Q: The target is a bacterial dUMP-forming dCTP deaminase, an enzyme of nucleotide metabolism.

Its sequence is: MILSDRSIIAALETKRVIIDPLAENAIQPSSVDLRIGNKFRVFRNYSKGLIDVREPLDDLTELLEVDTSGALILHPNEFVLGATVERVSIGADLVGRLEGKSSLGRLGLLIHSTAGFIDPGFSGTITLELSNVANLPIKIYPGMKIGQISFLEMTTEADNPYGSDGLASKYQGQDGPTPSRYQLDI

The starting design, an 87-residue minibinder, is: MSELVREKLAELRRELAEVRSLDELRELVVRFRNRGRRYSAEGILTDEEYFEFYNEMKALVLEKLREGSGDEDLRAFMKRVFAVILQ

Predicted starting complex, target first:
């Protein structure tokens, strides 16, 4: 069951969901609009020809901050990491579903490479996986609405929410664009 | 071309002179591409200046690749271009 606008408001009031800061007019009929922040990660070692997941991954990206007078220019076929302005905390009985905005998708901007599935118990900013699949550069301004999140009720509360003991919850508590921690899976 | 863009490209020309291998050139291209991105991100270059820098950077890299081509056929040259610029 997807939370409607009234159910989202109720969930925010009871702290079942926390979205901080909540953008003005963010609440939509079945989702909450999210904004992109001013911090990005751009790849620095791409010239080495490949990413080998069995090698150390800890120097693949570098942080880029965008000033109020600047923007991120995302060229065709580029991939960068971004993050939401909002910190999102999700109760143990909900799954978050991150989606792009159709208006930006029609320009060729993708905001995630895989499913935008956010586990119950997650807390942190949401890392965005930005791709430009168009043939023209896309100019991205910090603070613009970039995507939206819906909340799905699970059949029961999760017994082992994200970040609980015994789970390798790689991204719990993340702040800003967080690089891949795939090395923790091997 | 603005004087600011000329200054930023002069740094690239100096570093290009020291490049001795395809791997070094590839790494330099990534560094300068990201440096150019910072100029735009920090508002140091206008949009026009940023794209001027970006396009001139590619032109200078192509010049460097041409220096090494000699009697290299088109297929071999294009492989080196793809390895450096069109990744």
């Amino acid at each position: 069951m997807i939370l409607s606008d009234r159910s989202i408001i109720a969930a925010l009031e009871t702290k079942r969901v926390i979205i901080d800061p909540l953008a003005e007019n963010a609440i939509q009929p079945s989702s909450v609009d999210l904004r992109i922040g001013n911090k990005f990660r751009v790849f620095r070692n791409y010239s080495k020809g490949l990413i080998d997941v069995r090698e150390p991954l800890d120097d693949l990206t570098e942080l880029l901050e965008v000033d109020t007078s600047g923007a991120l220019i995302l060229h065709p076929n580029e991939f960068v990491l971004g993050a939401t302005v909002e910190r999102v905390s999700i109760g143990a009985d909900l799954v978050g579903r991150l989606e792009g905005k159709s208006s930006l998708g029609r320009l060729g901007l993708l905001i995630h490479s895989t499913a935008g599935f956010i586990d119950p118990g997650f807390s942190g900013t949401i890392t965005l996986e930005l791709s430009n699949v168009a043939n023209l550069p896309i100019k991205i301004y910090p603070g613009m609405k970039i995507g939206q999140i819906s909340f799905l009720e699970m059949t029961t509360e999760a017994d082992n929410p994200y970040g609980s003991d015994g789970l390798a919850s790689k991204y719990q508590g993340q702040d800003g664009p967080t690089p891949s921690r795939y090395q923790l899976d091997i | 071309m603005s004087e600011l863009v000329r200054e930023k490209l002069a740094e690239l020309r100096r570093e290009l002179a020291e490049v001795r291998s395809l791997d070094e050139l590839r790494e330099l291209v990534v560094r300068f591409r990201n440096r150019g991105r910072r100029y735009s991100a920090e508002g140091i270059l206008t949009d026009e200046e940023y794209f001027e820098f970006y396009n001139e950077m590619k032109a200078l890299v192509l010049e460097k690749l041409r220096e090494g081509s000699g009697d290299e056929d088109l297929r071999a040259f294009m492989k080196r271009v793809f390895a450096v610029i069109l990744q």

Where does it sit?

A: On a patch of target strands and loops, where hydrophobic L64, V66 and I73 lie among polar E62, H75, E78 and K139. The binder meets it mainly with helices 2 and 3. All structures and binding effects here are computed rather than measured, and may be mistaken.

Q: Could the binder mutations R33N/Y54H weaken the interaction?

A: Unlikely; predicted binding stays similar. Position 33 in helix 2 only grazes target E78 with either side chain. In helix 3, histidine rests against target H75 as Y54 does, so one ring apparently substitutes for another. The starting design stays.

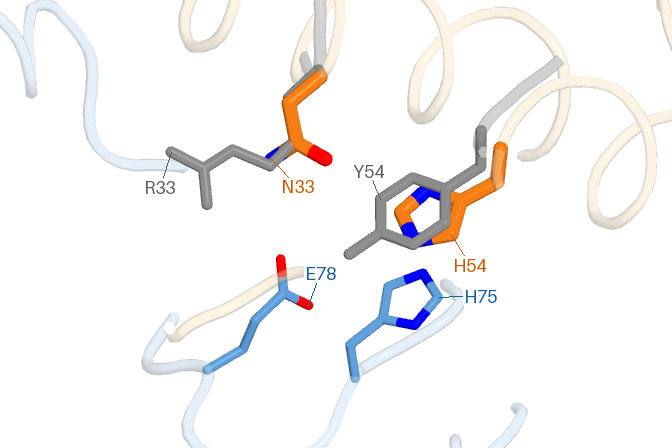
R33N/Y54H beside target H75 and E78, with old side chains gray, new ones orange and target residues blue. Only one of the repeated predictions is pictured each time, with dashes for its possible hydrogen bonds; only those that persist from model to model count as bonds in the text.

Q: Is the R26T/A41Y variant an upgrade or a downgrade?

A: A predicted downgrade, so it is dropped. In helix 2, R26 hardly reaches target S47, while A41 nestles against target L64 and V66 and shares a backbone hydrogen bond with D67. The variant cannot be placed reliably. Tyrosine may be too bulky for that close approach, though neither mutation is isolated.

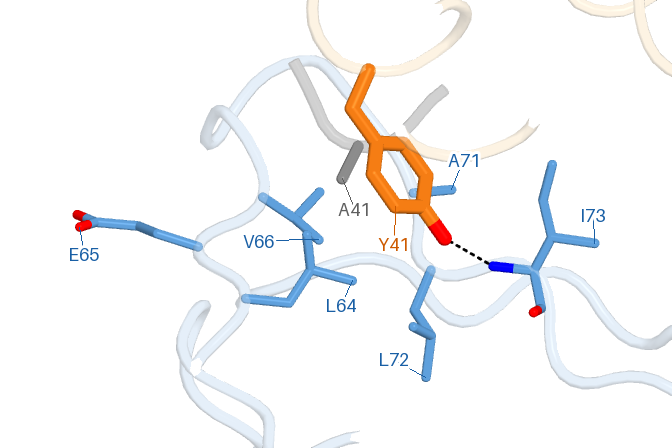
A41Y among target L64, V66, L72 and I73.

Q: What does E42M do to binding?

A: It should strengthen it, making this the best design so far. E42, in helix 2, skims target E65, D67 and S69; methionine skims only D67. Removing a negative charge near two acidic residues plausibly eases repulsion. Binder R33 also gains packing with target H75, while V30 loses its contact with target R44, and R37 those with target V42 and L64.

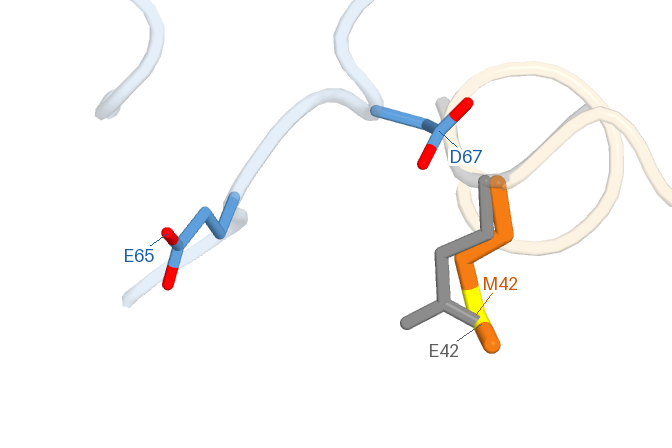
E42M near target E65 and D67.

Q: True or false: relative to the best design so far, D47E/Q87F would favor binding.

A: False; it is predicted to disfavor binding strongly. D47 in helix 3 forms a salt bridge with target K139, and the terminal Q87 brushes target P76 and N135. The variant has no dependable placement to show which mutation matters, and it is set aside.

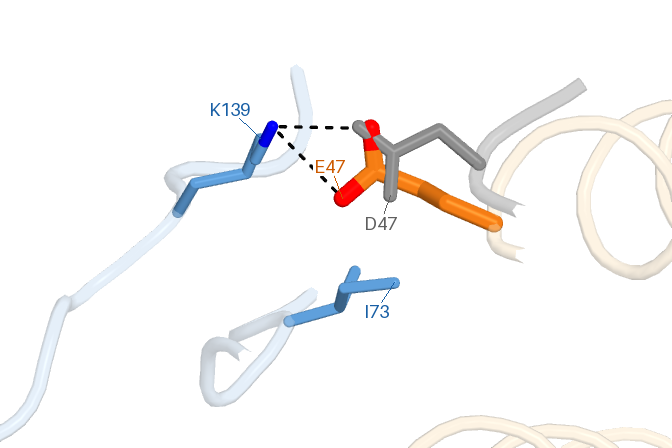
D47E beside target I73 and K139.

Q: True or false: D47E alone would cost the binder some binding.

A: True, the predicted loss is large even without Q87F. Glutamate keeps the charge but adds a methylene, which may misalign the salt bridge to target K139 in this design. No trustworthy bound structure emerges to confirm that, and the E42M design stays.

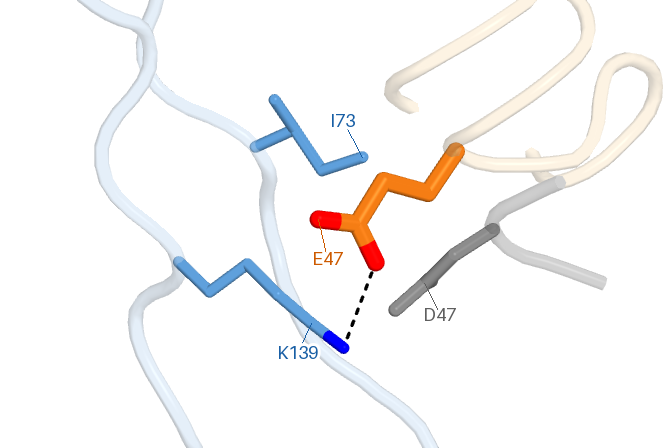
D47E with target I73 and K139.

Q: Could A41V weaken the interaction?

A: Yes, it likely weakens it greatly, and it is not kept. The binder's position becomes uncertain. With the backbone held close to target D67, there may be too little room for branched valine against target L64 and V66.

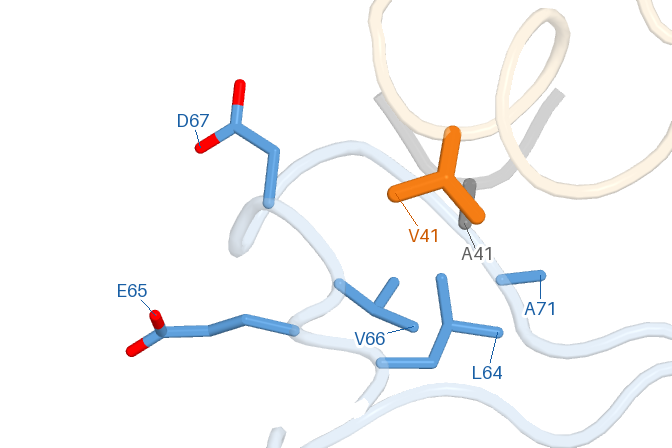
A41V near target L64, V66 and D67.

Q: Is R38V an upgrade or a downgrade?

A: A steep predicted downgrade, so arginine stays. From helix 2, R38 makes a salt bridge with target E62, hydrogen bonds to the L63 backbone and leans on L64. Short, uncharged valine can supply neither polar interaction, which may explain why the variant finds no convincing fit.

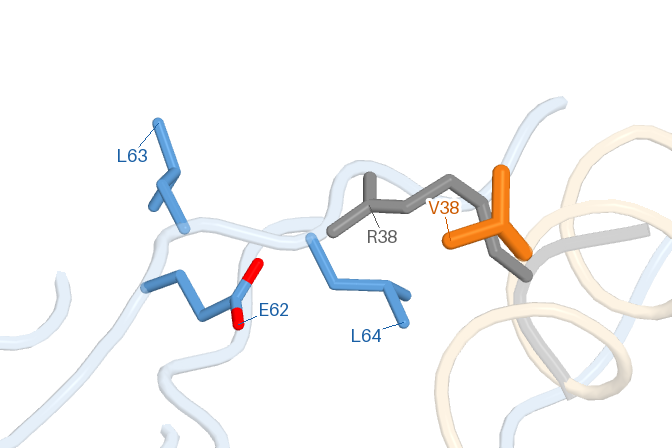
R38V facing target E62, L63 and L64.

Q: What does D47E/A83G do to binding?

A: It is expected to strengthen it, and both mutations join E42M. E47 retains the packing and salt bridge with target K139. Loop residue A83 has no stable contact, whereas glycine lightly touches target P76 and N135. Binder R37 regains target L64, Y54 adds a hydrogen bond to target H75, and K79 gains a backbone hydrogen bond with target N77, although A41 loses its bond to target D67.

Since D47E alone fares badly in the same design, A83G makes the difference. Flexible glycine may let the binder settle in a way that accommodates the longer acid.

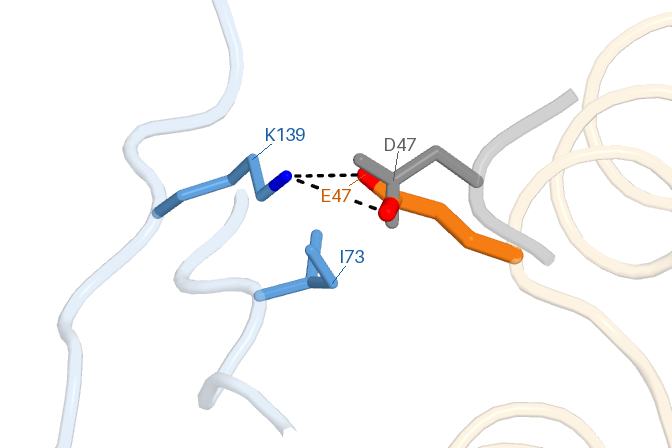
D47E next to target I73 and K139.

Q: True or false: N34V/I85T would favor binding.

A: False; predicted binding falls sharply, with no reliable placement, and the pair is dropped. N34 in helix 2 hydrogen bonds to the backbone of target F43, which valine's side chain cannot do. Loop residue I85 only grazes target N135, so N34V is the likelier cause, though unproven.

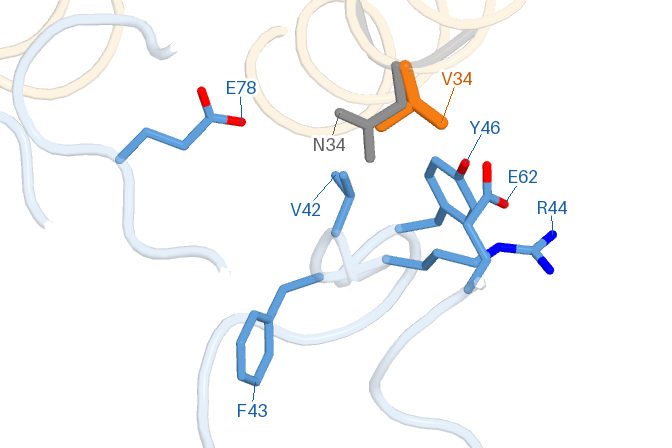
N34V near target V42, F43 and R44.

Q: True or false: E27L/R38A would cost some binding.

A: True, a great deal by prediction, so neither is kept. In helix 2, leucine lies against target N45 as E27 does. Alanine gives up R38's bonds to target E62 and L63 and scarcely reaches L64, and binder N34 loses its bond to target F43. Like R38V, this suggests that the arginine matters.

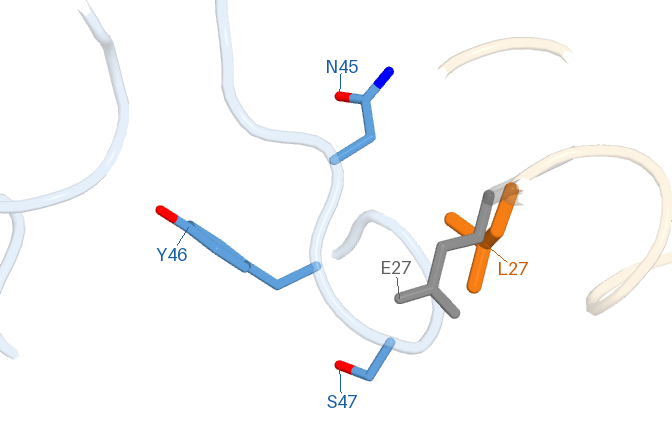
E27L beside target N45, Y46 and S47.

Q: Could E27N/N55Y weaken the interaction?

A: Unlikely; it should stay similar. Position 27 trades packing against target N45 for packing and a backbone hydrogen bond at Y46, perhaps an even exchange. Position 55 in helix 3 has no lasting target contact either way. The best design so far is unchanged.

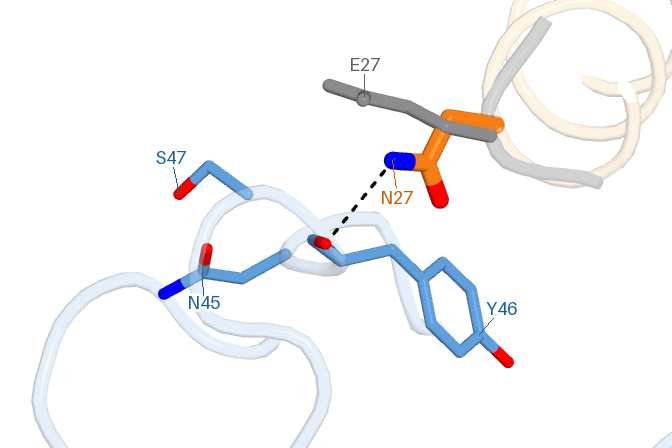
E27N beside target N45, Y46 and S47.

Q: Is N34Y/R38W an upgrade or a downgrade?

A: A major predicted downgrade, and it is discarded. Large aromatics replace the side chains that bond to target F43, E62 and L63. Lost bonds and crowding could both contribute, but there is no credible bound arrangement to inspect.

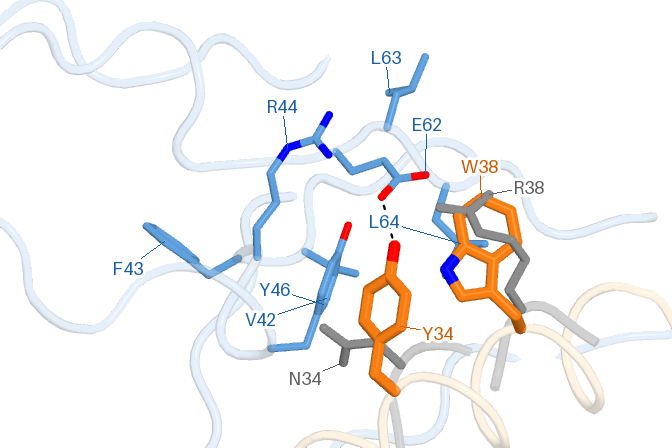
N34Y/R38W facing target F43, E62, L63 and L64.

Q: What does E27A/R80M do to binding?

A: Nothing notable; predicted binding holds steady, and neither is adopted. Alanine keeps only a faint touch on target N45. In helix 4, methionine preserves R80's backbone hydrogen bond with target N77, which presumably depends little on the side chain.

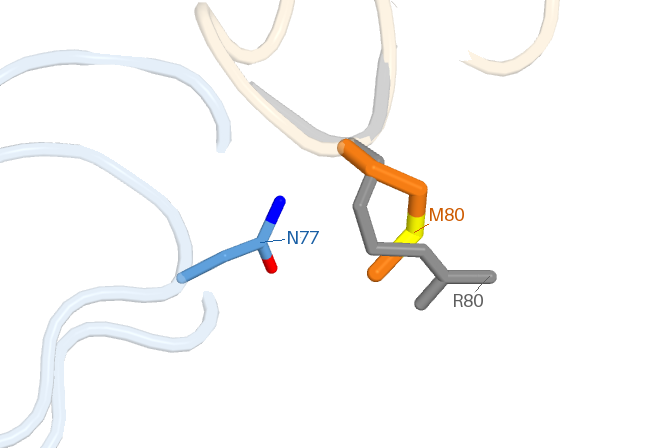
R80M beside target N77.

Q: True or false: E27D/R31T would favor binding.

A: True, according to the predictions, and both enter the best design so far. D27 still lies against target N45 and adds a backbone hydrogen bond with it. One helical turn along, threonine also hydrogen bonds to target N45, where R31 has no persistent contact. Short polar side chains seem to suit this loop, though the credit cannot be divided. Meanwhile, binder R38 loses its packing with target L64, and A41 with target V66.

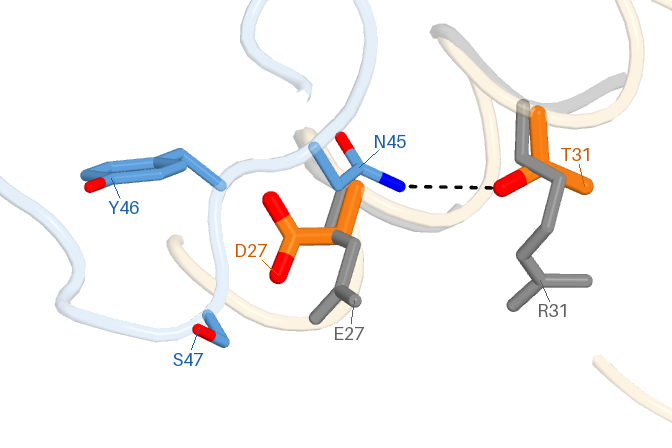
E27D/R31T near target N45, Y46 and S47.

Q: True or false: E47D/I85V would cost some binding.

A: True; the expected loss is large, so the pair is dropped. Aspartate keeps the salt bridge to target K139 but loses the packing, and valine loses I85's slight touch on target N135. Yet binder R38 and A41 recover their earlier contacts with target L64, V66 and D67. The contacts do not explain so large a fall.

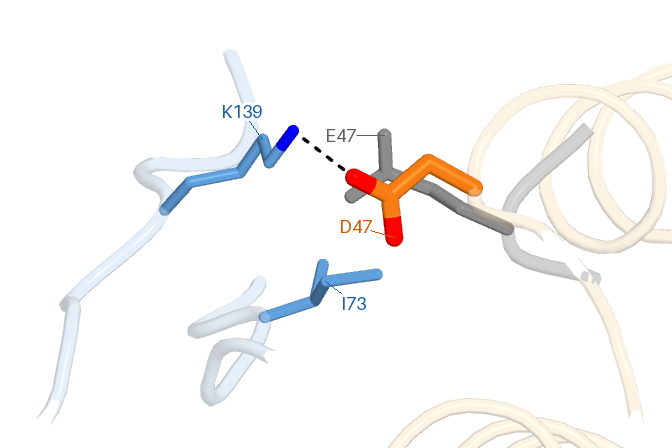
E47D beside target I73 and K139.

Q: Could R37E/Y54A weaken the interaction?

A: Yes, it likely weakens it severely, leaving no reliable fit, and neither is kept. R37 in helix 2 lies against target L64 and I73, bonds to the I73 backbone and pairs with E78, which glutamate would probably repel. Alanine removes Y54's ring and hydrogen bond at target H75. Either change could hurt.

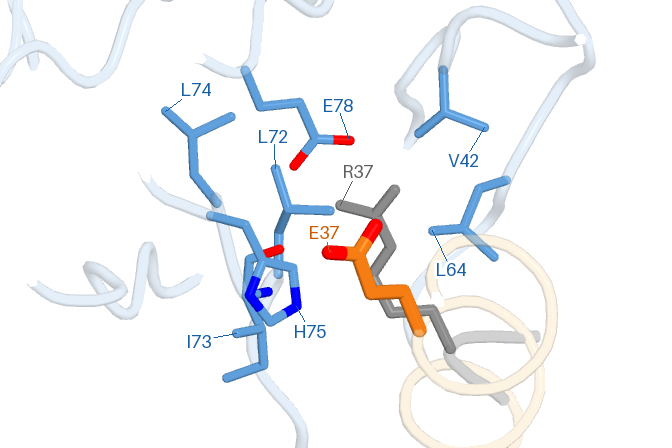
R37E, with the variant laid onto the earlier design's pose, near target L64, I73 and E78.

Q: In the best design so far, is A41V an upgrade or a downgrade?

A: Neither; it is a predicted sideways move, so alanine stays. Alanine touches target L64, and valine reaches V66 too. Binder R33 gains packing with target E78, and R38 with target L64. This design already lacks the backbone bond to target D67, which may leave room for valine that the earlier one does not.

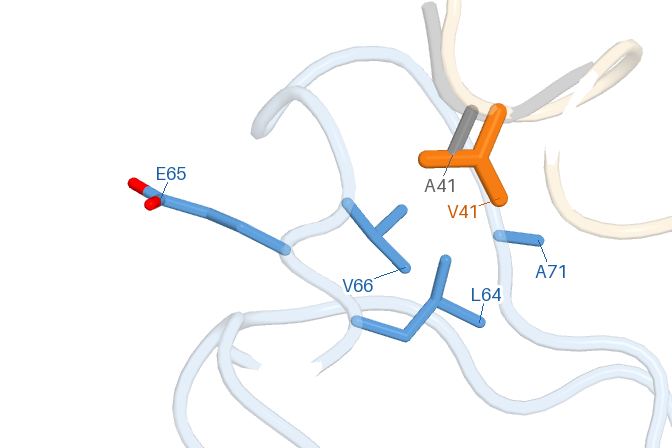
A41V near target L64, E65, V66 and A71.

Q: Which design is best overall?

A: The one carrying E27D/R31T/E42M/D47E/A83G. It is predicted to bind far better than the start, with a confidently modelled interface.

Its sequence is: MSELVREKLAELRRELAEVRSLDELRDLVVTFRNRGRRYSAMGILTEEEYFEFYNEMKALVLEKLREGSGDEDLRAFMKRVFGVILQ

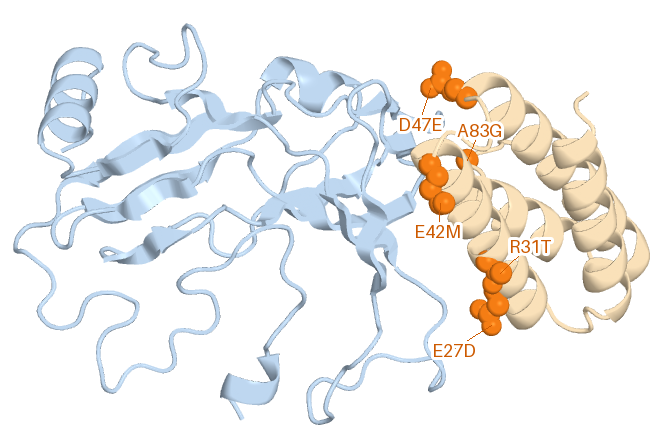
The whole final complex, with the target pale blue, the binder pale orange and side chains that differ from the start as orange spheres.

Q: What does this target want from a binder?

A: On binder helix 2, the predictions favor arginines at 37 and 38 for target E78 and E62, and asparagine at 34 for the target F43 backbone. They also favor short polar residues at 27 and 31 for target N45, a small residue at 41 against target L64, and neutral methionine over glutamate at 42.

On helix 3, they favor an acid at 47 for target K139, with glutamate succeeding only alongside glycine at 83. Binder aromatics Y50, F51 and Y54 cover target I73, H75 and P137, though the first two are never varied. Helix 4 adds backbone hydrogen bonds with target N77.

The predictions argue against hydrophobic replacements at 34 or 38, a bulky ring at 41, and reversing the charge at 37 while stripping the ring from 54. Much of that evidence comes from paired mutations, and at 41 and 47 the side chain that fits depends on the rest of the binder.